The target was an HTH-like domain-containing protein from Actinomycetes.

Target sequence, possibly one domain of the protein: MCRLLGVPRSSYYSWRRWVATETATKARRRELGTHVDRVFTEGRGTYGCRRVAAQLNREGHACSVELVADLMRELGLRAIPLS

Starting antibody Fv, with the heavy and light chains each numbered sequentially: VH: DVQLQESGPSLVKPSQTLSLTCSVTGDSGGGFQLSWIRKFPGNRLEYMGFVDYDGDANYNPSLKSRISITRDTSKNQYYLDLNSVTTEDTATYYCANIFRPYWGQGTLVTVSA VL: DIVLTQSPATLSVTPGNSVSLSCRASQSIEPFVHWYQQKSHESPRLLIKYVKFLASGIPSRFSGSGSGTDFTLSINSVETEDFGMYFCQQTSGNTQTFGGGTKLEIK

Predicted starting complex, target first:
Amino acid sequence: MCRLLGVPRSSYYSWRRWVATETATKARRRELGTHVDRVFTEGRGTYGCRRVAAQLNREGHACSVELVADLMRELGLRAIPLS
Amino acid sequence: DVQLQESGPSLVKPSQTLSLTCSVTGDSGGGFQLSWIRKFPGNRLEYMGFVDYDGDANYNPSLKSRISITRDTSKNQYYLDLNSVTTEDTATYYCANIFRPYWGQGTLVTVSA
Amino acid sequence: DIVLTQSPATLSVTPGNSVSLSCRASQSIEPFVHWYQQKSHESPRLLIKYVKFLASGIPSRFSGSGSGTDFTLSINSVETEDFGMYFCQQTSGNTQTFGGGTKLEIK
């Protein structure tokens, strides 16, 4: 979650900007979650967060491994061992 | 295993608010996004909206003026309120997590005078 | 909203024969297409995720295919427990939508 740093504003304008940023971040996070679920499904449930993140970045969905791990946990996606 | 169970009245009068509860039991594995879907007579399915793990909701625009989806994390319960109902809101209502997925068994709500 | 048109509305089949059910979208939605089965008095049951990936516990006689706007659910050698309603669903747009369904019934 990006934080609005160093913006010298009235509490009202700072609050409005934070709410708008938070809302956009949540919408993007929901969209990315759908792609995380798709990639996890395409890997037949065997992809961990690093492999999911790598695939998403290859597709042009910029995301960190940490964000993907958080999304997988929130969606209840747990990779099964290959053997 | 996660289980979802809808509860609430089976009969609601026109112009009243339809209020349903979805109770979640079992291991959810962390966060939980909960959707409400309804099935009309004639087998048409309509997505109504969801509430995410933070409590933020997203609604079908066709319902946006009348719908509220909320949660109580301490009770692991999710709520649907649909205001100003008409007989056209008669349907079987389901709560679901579409990602895992899990579906409740559904509850029929009839709107009639 | 993205409209999903399923055809036929009703499909009569003798057990043992194979069938294909169609779902057409009003715009490109690949790969965000899923298939559900719903029998009388039951909740929807996920069959296929993302066009072609079989959900856990679903028999291999079910398969999915398609691209762009045209998608197909196939059932090879229909069994008596397969009769019921089948719905396609899209999750590509801002609002999820379902097709009108195909009723699979015994001939």

All structures and effects on binding described here came from computational prediction, and none was measured.

## Round 1: Heavy 52 and 99

Heavy Asp52→Glu/Phe99→Tyr left computed binding about level, so the starting design remained the current lead. Both edits were conservative. In CDR-H2, Glu52 kept the aspartate's salt bridge to the target's Arg30. In CDR-H3, Tyr99 lay against the target's Asp37 and Leu75, as the phenylalanine had.

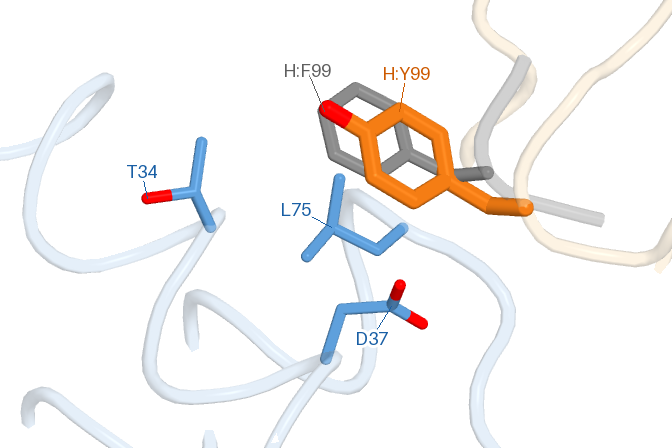
Heavy Phe99→Tyr beside target Thr34, Asp37 and Leu75, with the old side chain in gray, the new one in orange and target residues in blue. In every panel, a dashed line is a polar contact in that particular model; only those that persist from model to model count as bonds in the text.

## Round 2: Heavy 54 and light 49

With heavy Asp54→Leu/light Lys49→Leu, predicted affinity fell sharply, and the pair was dropped. The variant could not be placed reliably on the target. Heavy Asp54 had only grazed the target's Lys26, but light Lys49, a framework residue, had formed a salt bridge with target Asp37 and rested against Thr41. Leucine cannot pair with a charge, so losing that bridge was a plausible cause, though neither edit was tested alone.

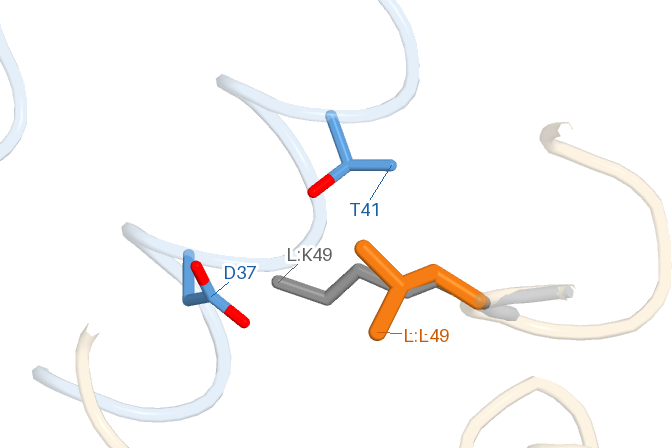
Light Lys49→Leu near target Asp37 and Thr41, with the variant laid onto the earlier design's pose.

## Round 3: Heavy 31 and 53

Heavy Gly31→Phe/Tyr53→Ser was superior by the score and became the current lead. Tyr53 had leaned on the target's Glu74, whereas the small serine hydrogen-bonded to it. Phe31, in CDR-H1, only brushed Glu74, but its unedited neighbor, heavy Phe32, gained contacts with target Arg30, Gly33 and Leu71. The two edits may have helped together by letting that ring settle against the target's helices.

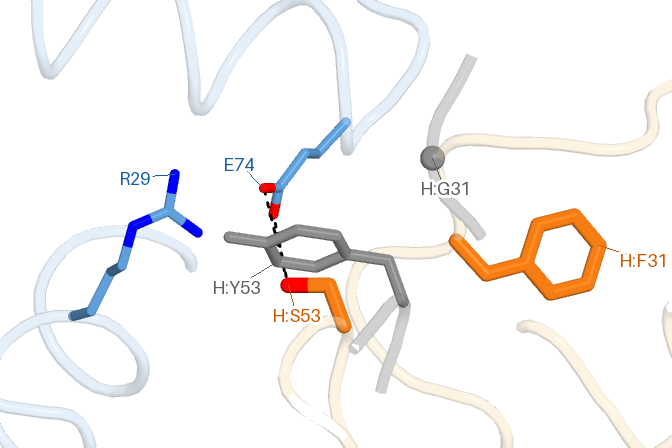
Heavy Gly31→Phe/Tyr53→Ser with target Arg29 and Glu74.

## Round 4: Light 53 and 55

The calculation disfavored light Phe53→Thr/Ala55→Met, and the current lead stood. In CDR-L2, Phe53 had spanned the target's Thr41, Glu42 and Arg44, and the shorter threonine no longer reached Glu42. Position 55 made no lasting contact with either side chain. Across the interface, heavy Ser53 lost its hydrogen bond to target Glu74, so the cost may have extended beyond the missing ring.

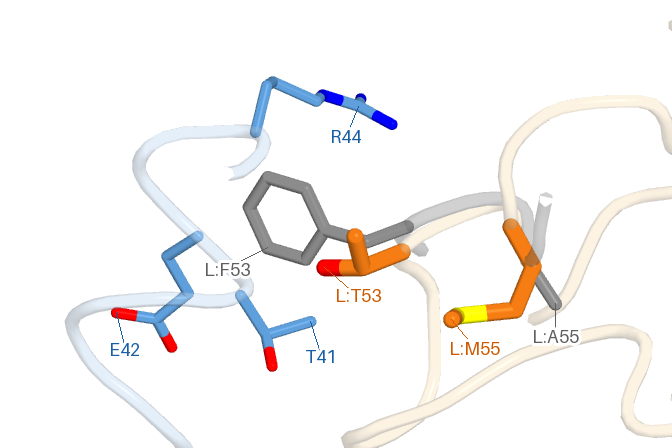
Light Phe53→Thr/Ala55→Met with target Thr41, Glu42 and Arg44.

## Round 5: Heavy 32 and 99

Computed binding went down with heavy Phe32→Arg/Phe99→Met, which was not kept. Arg32 made a salt bridge to the target's Glu74 and still touched Leu75, but gave up the ring's contacts with Arg30, Gly33 and Leu71. Met99 stayed against target Asp37 and lost Leu75. The new charge pair apparently could not repay the packing surrendered by two aromatic rings.

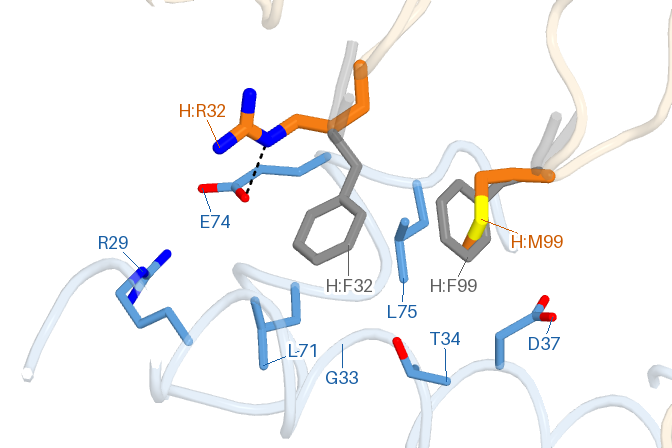
Heavy Phe32→Arg/Phe99→Met with target Arg29, Gly33, Thr34, Asp37, Leu71, Glu74 and Leu75.

## Round 6: Light 32 and 91

Light Phe32→Tyr/Thr91→Leu raised predicted affinity, and both edits were carried forward. In CDR-L1, Tyr32 preserved the ring's packing against the target's Thr34, His35 and Arg38 while adding hydrogen bonds to the last two. A hydroxyl suits such a polar rim. Leu91, in CDR-L3, just reached target Thr34, where threonine had made no stable contact, and heavy Phe99 now packed against Thr34 too.

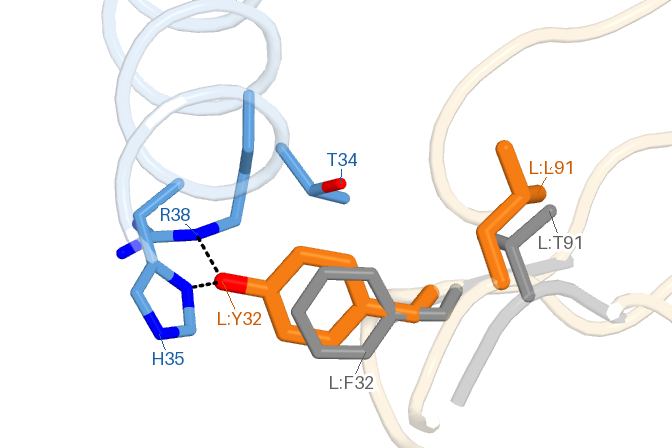
Light Phe32→Tyr/Thr91→Leu with target Thr34, His35 and Arg38.

## Round 7: Heavy 29 and light 53

Heavy Gly29→Met/light Phe53→Gln was inferior by the score and was set aside. Met29 gave CDR-H1 a new contact with the target's Arg73, while light Gln53 held on to target Thr41 and Glu42 but lost Arg44. Like threonine in round 4, glutamine covered only part of the patch, suggesting that a broad ring fitted it better.

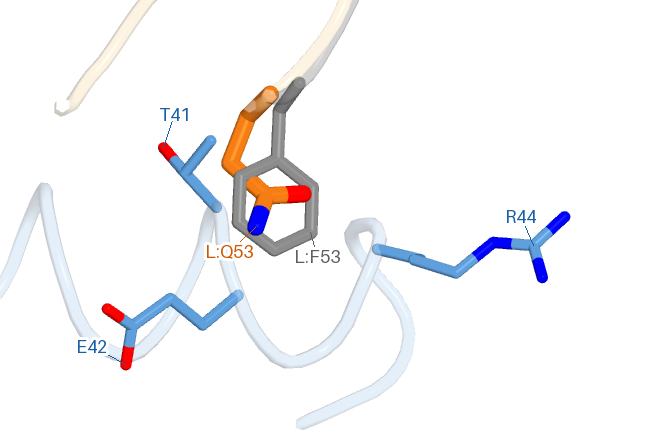
Light Phe53→Gln with target Thr41, Glu42 and Arg44.

## Round 8: Heavy 50 and light 32

Predicted affinity fell with heavy Phe50→Trp/light Tyr32→Lys, leaving the current lead in place. Heavy Trp50 lay against the target's Arg30, just as the smaller ring had. Light Lys32 found a salt bridge with target Glu31, but lost the hydrogen bonds to His35 and Arg38, along with the packing on Arg38. A positive side chain was probably a poor replacement next to that arginine.

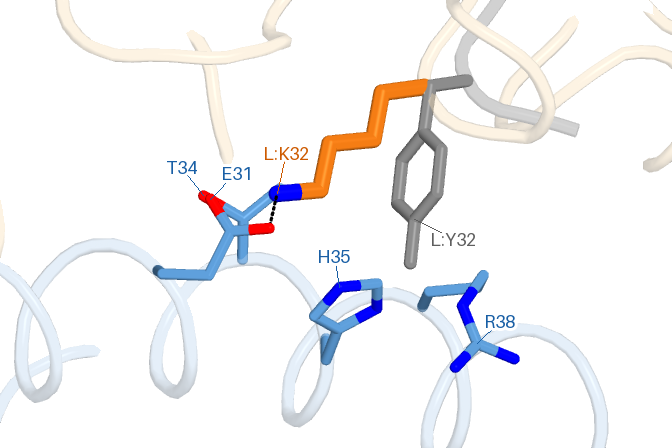
Light Tyr32→Lys with target Glu31, Thr34, His35 and Arg38.

## Round 9: Heavy 58 and light 50

Heavy Asn58→Tyr/light Tyr50→Glu was strongly disfavored by the calculation and was discarded. Light Tyr50 had hydrogen-bonded to the target's Asp37 and packed against Asp37, Arg38 and Thr41. The glutamate instead paired with Arg38 and bonded to His35, while heavy Tyr58 made fuller contact with target Arg30 than asparagine had.

The whole pose shifted, however, and heavy Phe32, Phe99 and Arg100 each lost a contact. Placing an acid near the acidic Asp37 may have encouraged the move.

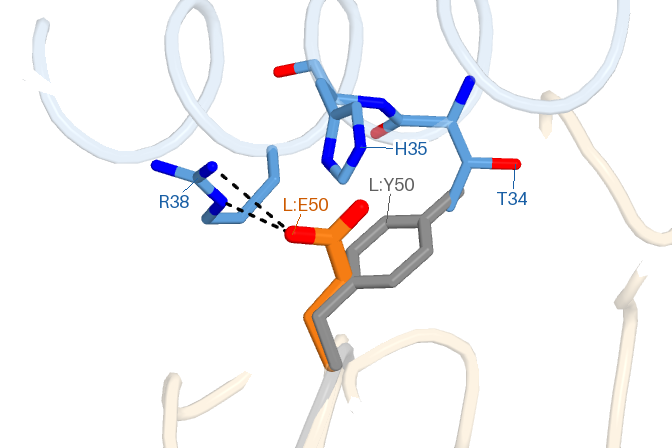
Light Tyr50→Glu with target Thr34, His35 and Arg38, the old binder laid onto the new pose.

## Round 10: Heavy 29 and light 31

Computed binding went up with heavy Gly29→Ile/light Pro31→Lys, making this the current lead. Light Lys31 kept the proline's packing against the target's Arg38 and added a salt bridge to Glu42, at the price of bringing two positive charges close together. Heavy Ile29, like the glycine, had no lasting target contact. Heavy Asp52 and Asp54 also gained salt bridges to target Lys26, so the lysine's new bridge may have been only part of the benefit.

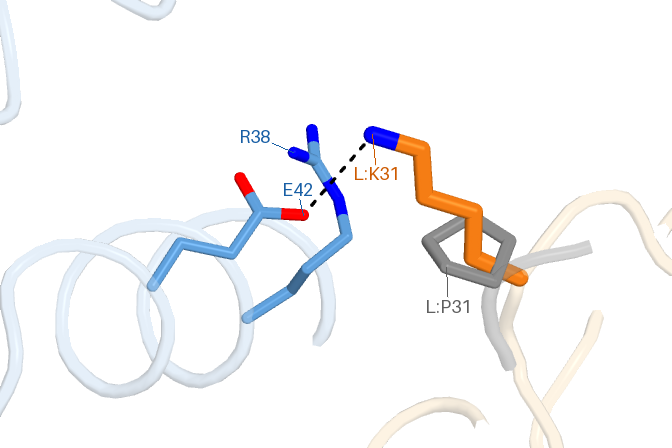
Light Pro31→Lys with target Arg38 and Glu42.

## Round 11: Heavy 58 and light 32

The variant with heavy Asn58→Asp/light Tyr32→Phe was inferior by the score, and neither edit stayed. Heavy Asp58 only skimmed the target's Arg30, like the asparagine before it. Light Phe32 retained the packing on target Thr34, His35 and Arg38 but lost both hydrogen bonds. This reversed one edit from round 6 and supported the idea that the hydroxyl mattered.

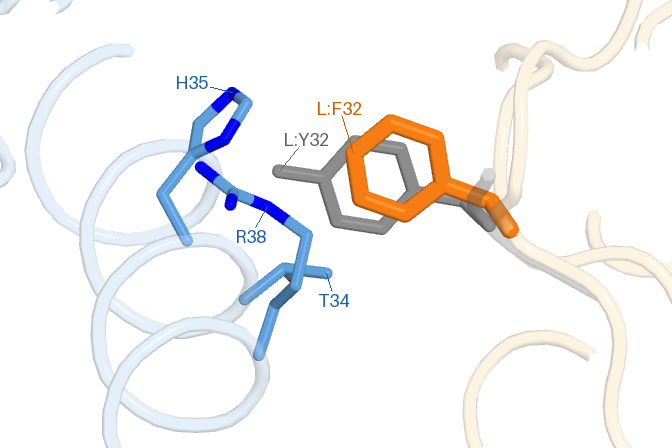
Light Tyr32→Phe with target Thr34, His35 and Arg38.

## Round 12: Heavy 99 and light 32

Heavy Phe99→Tyr/light Tyr32→Phe sent computed binding far down, and the current lead held. Light Phe32 again lacked the hydrogen bonds to the target's His35 and Arg38. Heavy Tyr99 traded packing against target Thr34 for a hydrogen bond to it. The drop exceeded that of round 11, hinting that Tyr99 was unhelpful here. Yet it had been part of a neutral pair in round 1, and the contacts did not explain so large a loss.

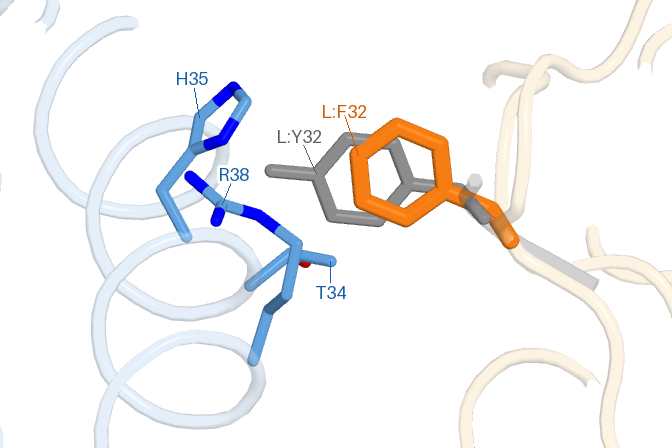
Light Tyr32→Phe beside target Thr34, His35 and Arg38.

## Round 13: Heavy 32 and light 50

Predicted affinity fell steeply for heavy Phe32→Lys/light Tyr50→Asn, and the variant was abandoned. Heavy Phe32 had nestled among the target's Arg30, Gly33, Leu71, Glu74 and Leu75, with a backbone hydrogen bond to Glu74. Lysine kept only a glancing contact with Glu74. Light Asn50 still touched target Arg38 but lost Asp37 and Thr41. Each chain had probably lost an aromatic anchor.

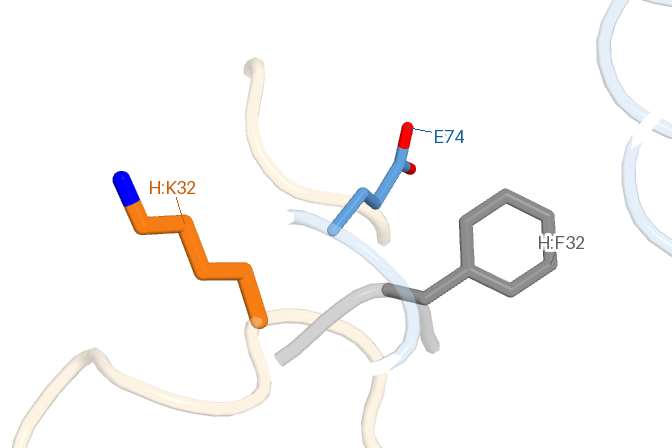
Heavy Phe32→Lys near target Glu74, with the old binder laid onto the new pose.

## Round 14: Heavy 30 and light 50

Heavy Gly30→Pro/light Tyr50→Ala was disfavored by the calculation and went no further. Heavy Gly30 had lightly touched the target from Arg73 to Gly76, and proline made no stable contact there. Light Ala50 kept only target Thr41. Light Tyr32 took over hydrogen bonding to target Asp37, perhaps softening the loss, but gave up its bond to His35. Light Lys31 also lost its bridge to target Glu42.

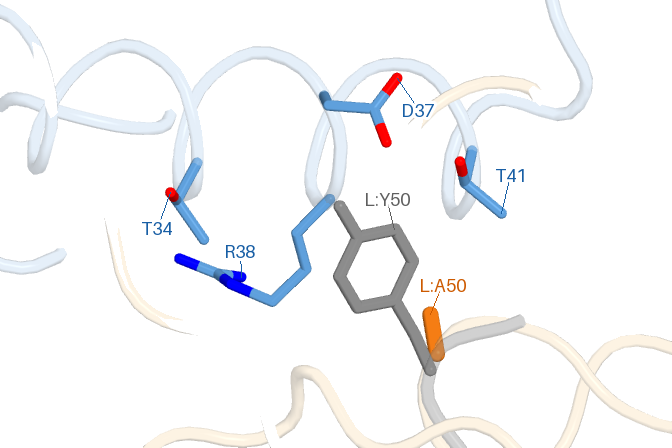
Light Tyr50→Ala with target Thr34, Asp37, Arg38 and Thr41.

## Round 15: Heavy 56 and 100

With heavy Asp56→Tyr/Arg100→Ile, computed binding went down heavily, and the edits were rejected. No dependable pose emerged. Asp56 had formed a salt bridge with the target's Lys26, and Arg100 had hydrogen-bonded to the backbone of target Gly76. Tyrosine lacks the charge and isoleucine lacks a side-chain hydrogen-bond donor, so either loss could have contributed.

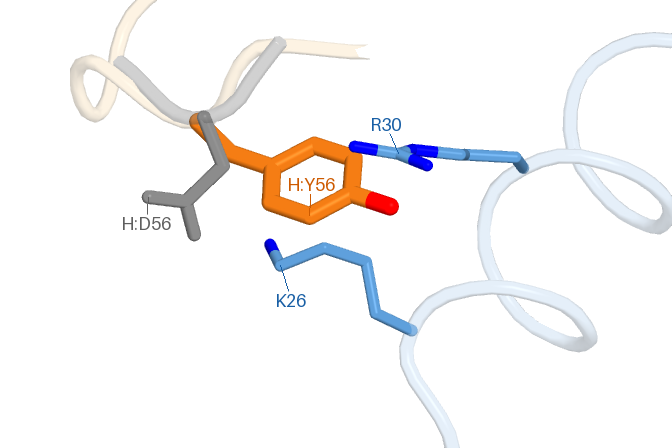
Heavy Asp56→Tyr near target Lys26 and Arg30, with the variant laid onto the earlier design's pose.

## What the target wants

The best design was the one from round 10, carrying heavy Gly29→Ile/Gly31→Phe/Tyr53→Ser and light Pro31→Lys/Phe32→Tyr/Thr91→Leu. It was far superior to the start by the score, and its interface was modelled with confidence.

Final sequence: VH: DVQLQESGPSLVKPSQTLSLTCSVTGDSIGFFQLSWIRKFPGNRLEYMGFVDSDGDANYNPSLKSRISITRDTSKNQYYLDLNSVTTEDTATYYCANIFRPYWGQGTLVTVSA VL: DIVLTQSPATLSVTPGNSVSLSCRASQSIEKYVHWYQQKSHESPRLLIKYVKFLASGIPSRFSGSGSGTDFTLSINSVETEDFGMYFCQQLSGNTQTFGGGTKLEIK

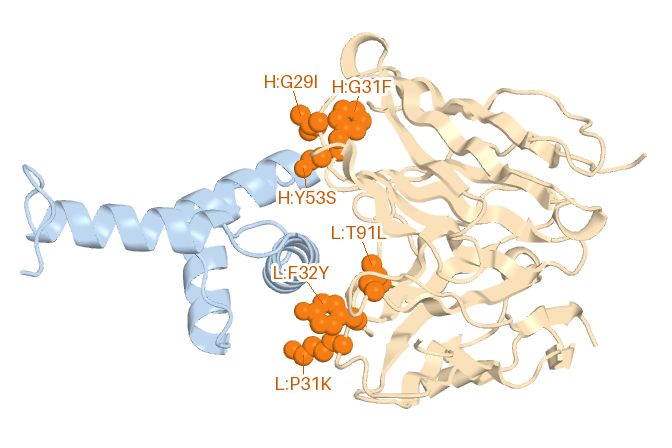
The final complex, with the target in pale blue, the binder in pale orange and side chains that differ from the start as orange spheres.

Edits always came in pairs, so preferences at single positions remain inferences. Above all, the predictions favored aromatic rings against the target's helices. Heavy Phe32 and Phe99 shared the area around target Leu75, and heavy Phe50 covered Arg30. Light Tyr32 and Tyr50 combined packing with hydrogen bonds to target His35, Arg38 and Asp37, while light Phe53 spanned Thr41, Glu42 and Arg44.

Around those rings, the favored design matched charges and polar groups. Acids at heavy 52, 54 and 56 faced the target's Lys26 and Arg30, and lysines at light 49 and 31 met target Asp37 and Glu42. Heavy Ser53 and Arg100 hydrogen-bonded to target Glu74 and the Gly76 backbone, respectively.

The predictions argued against shrinking the rings, removing the hydroxyl of light Tyr32, or replacing charged contacts with greasy side chains. They also disfavored trading a well-packed ring for a salt bridge: at heavy 32, light 32 and light 50, the bridge formed and predicted affinity still fell.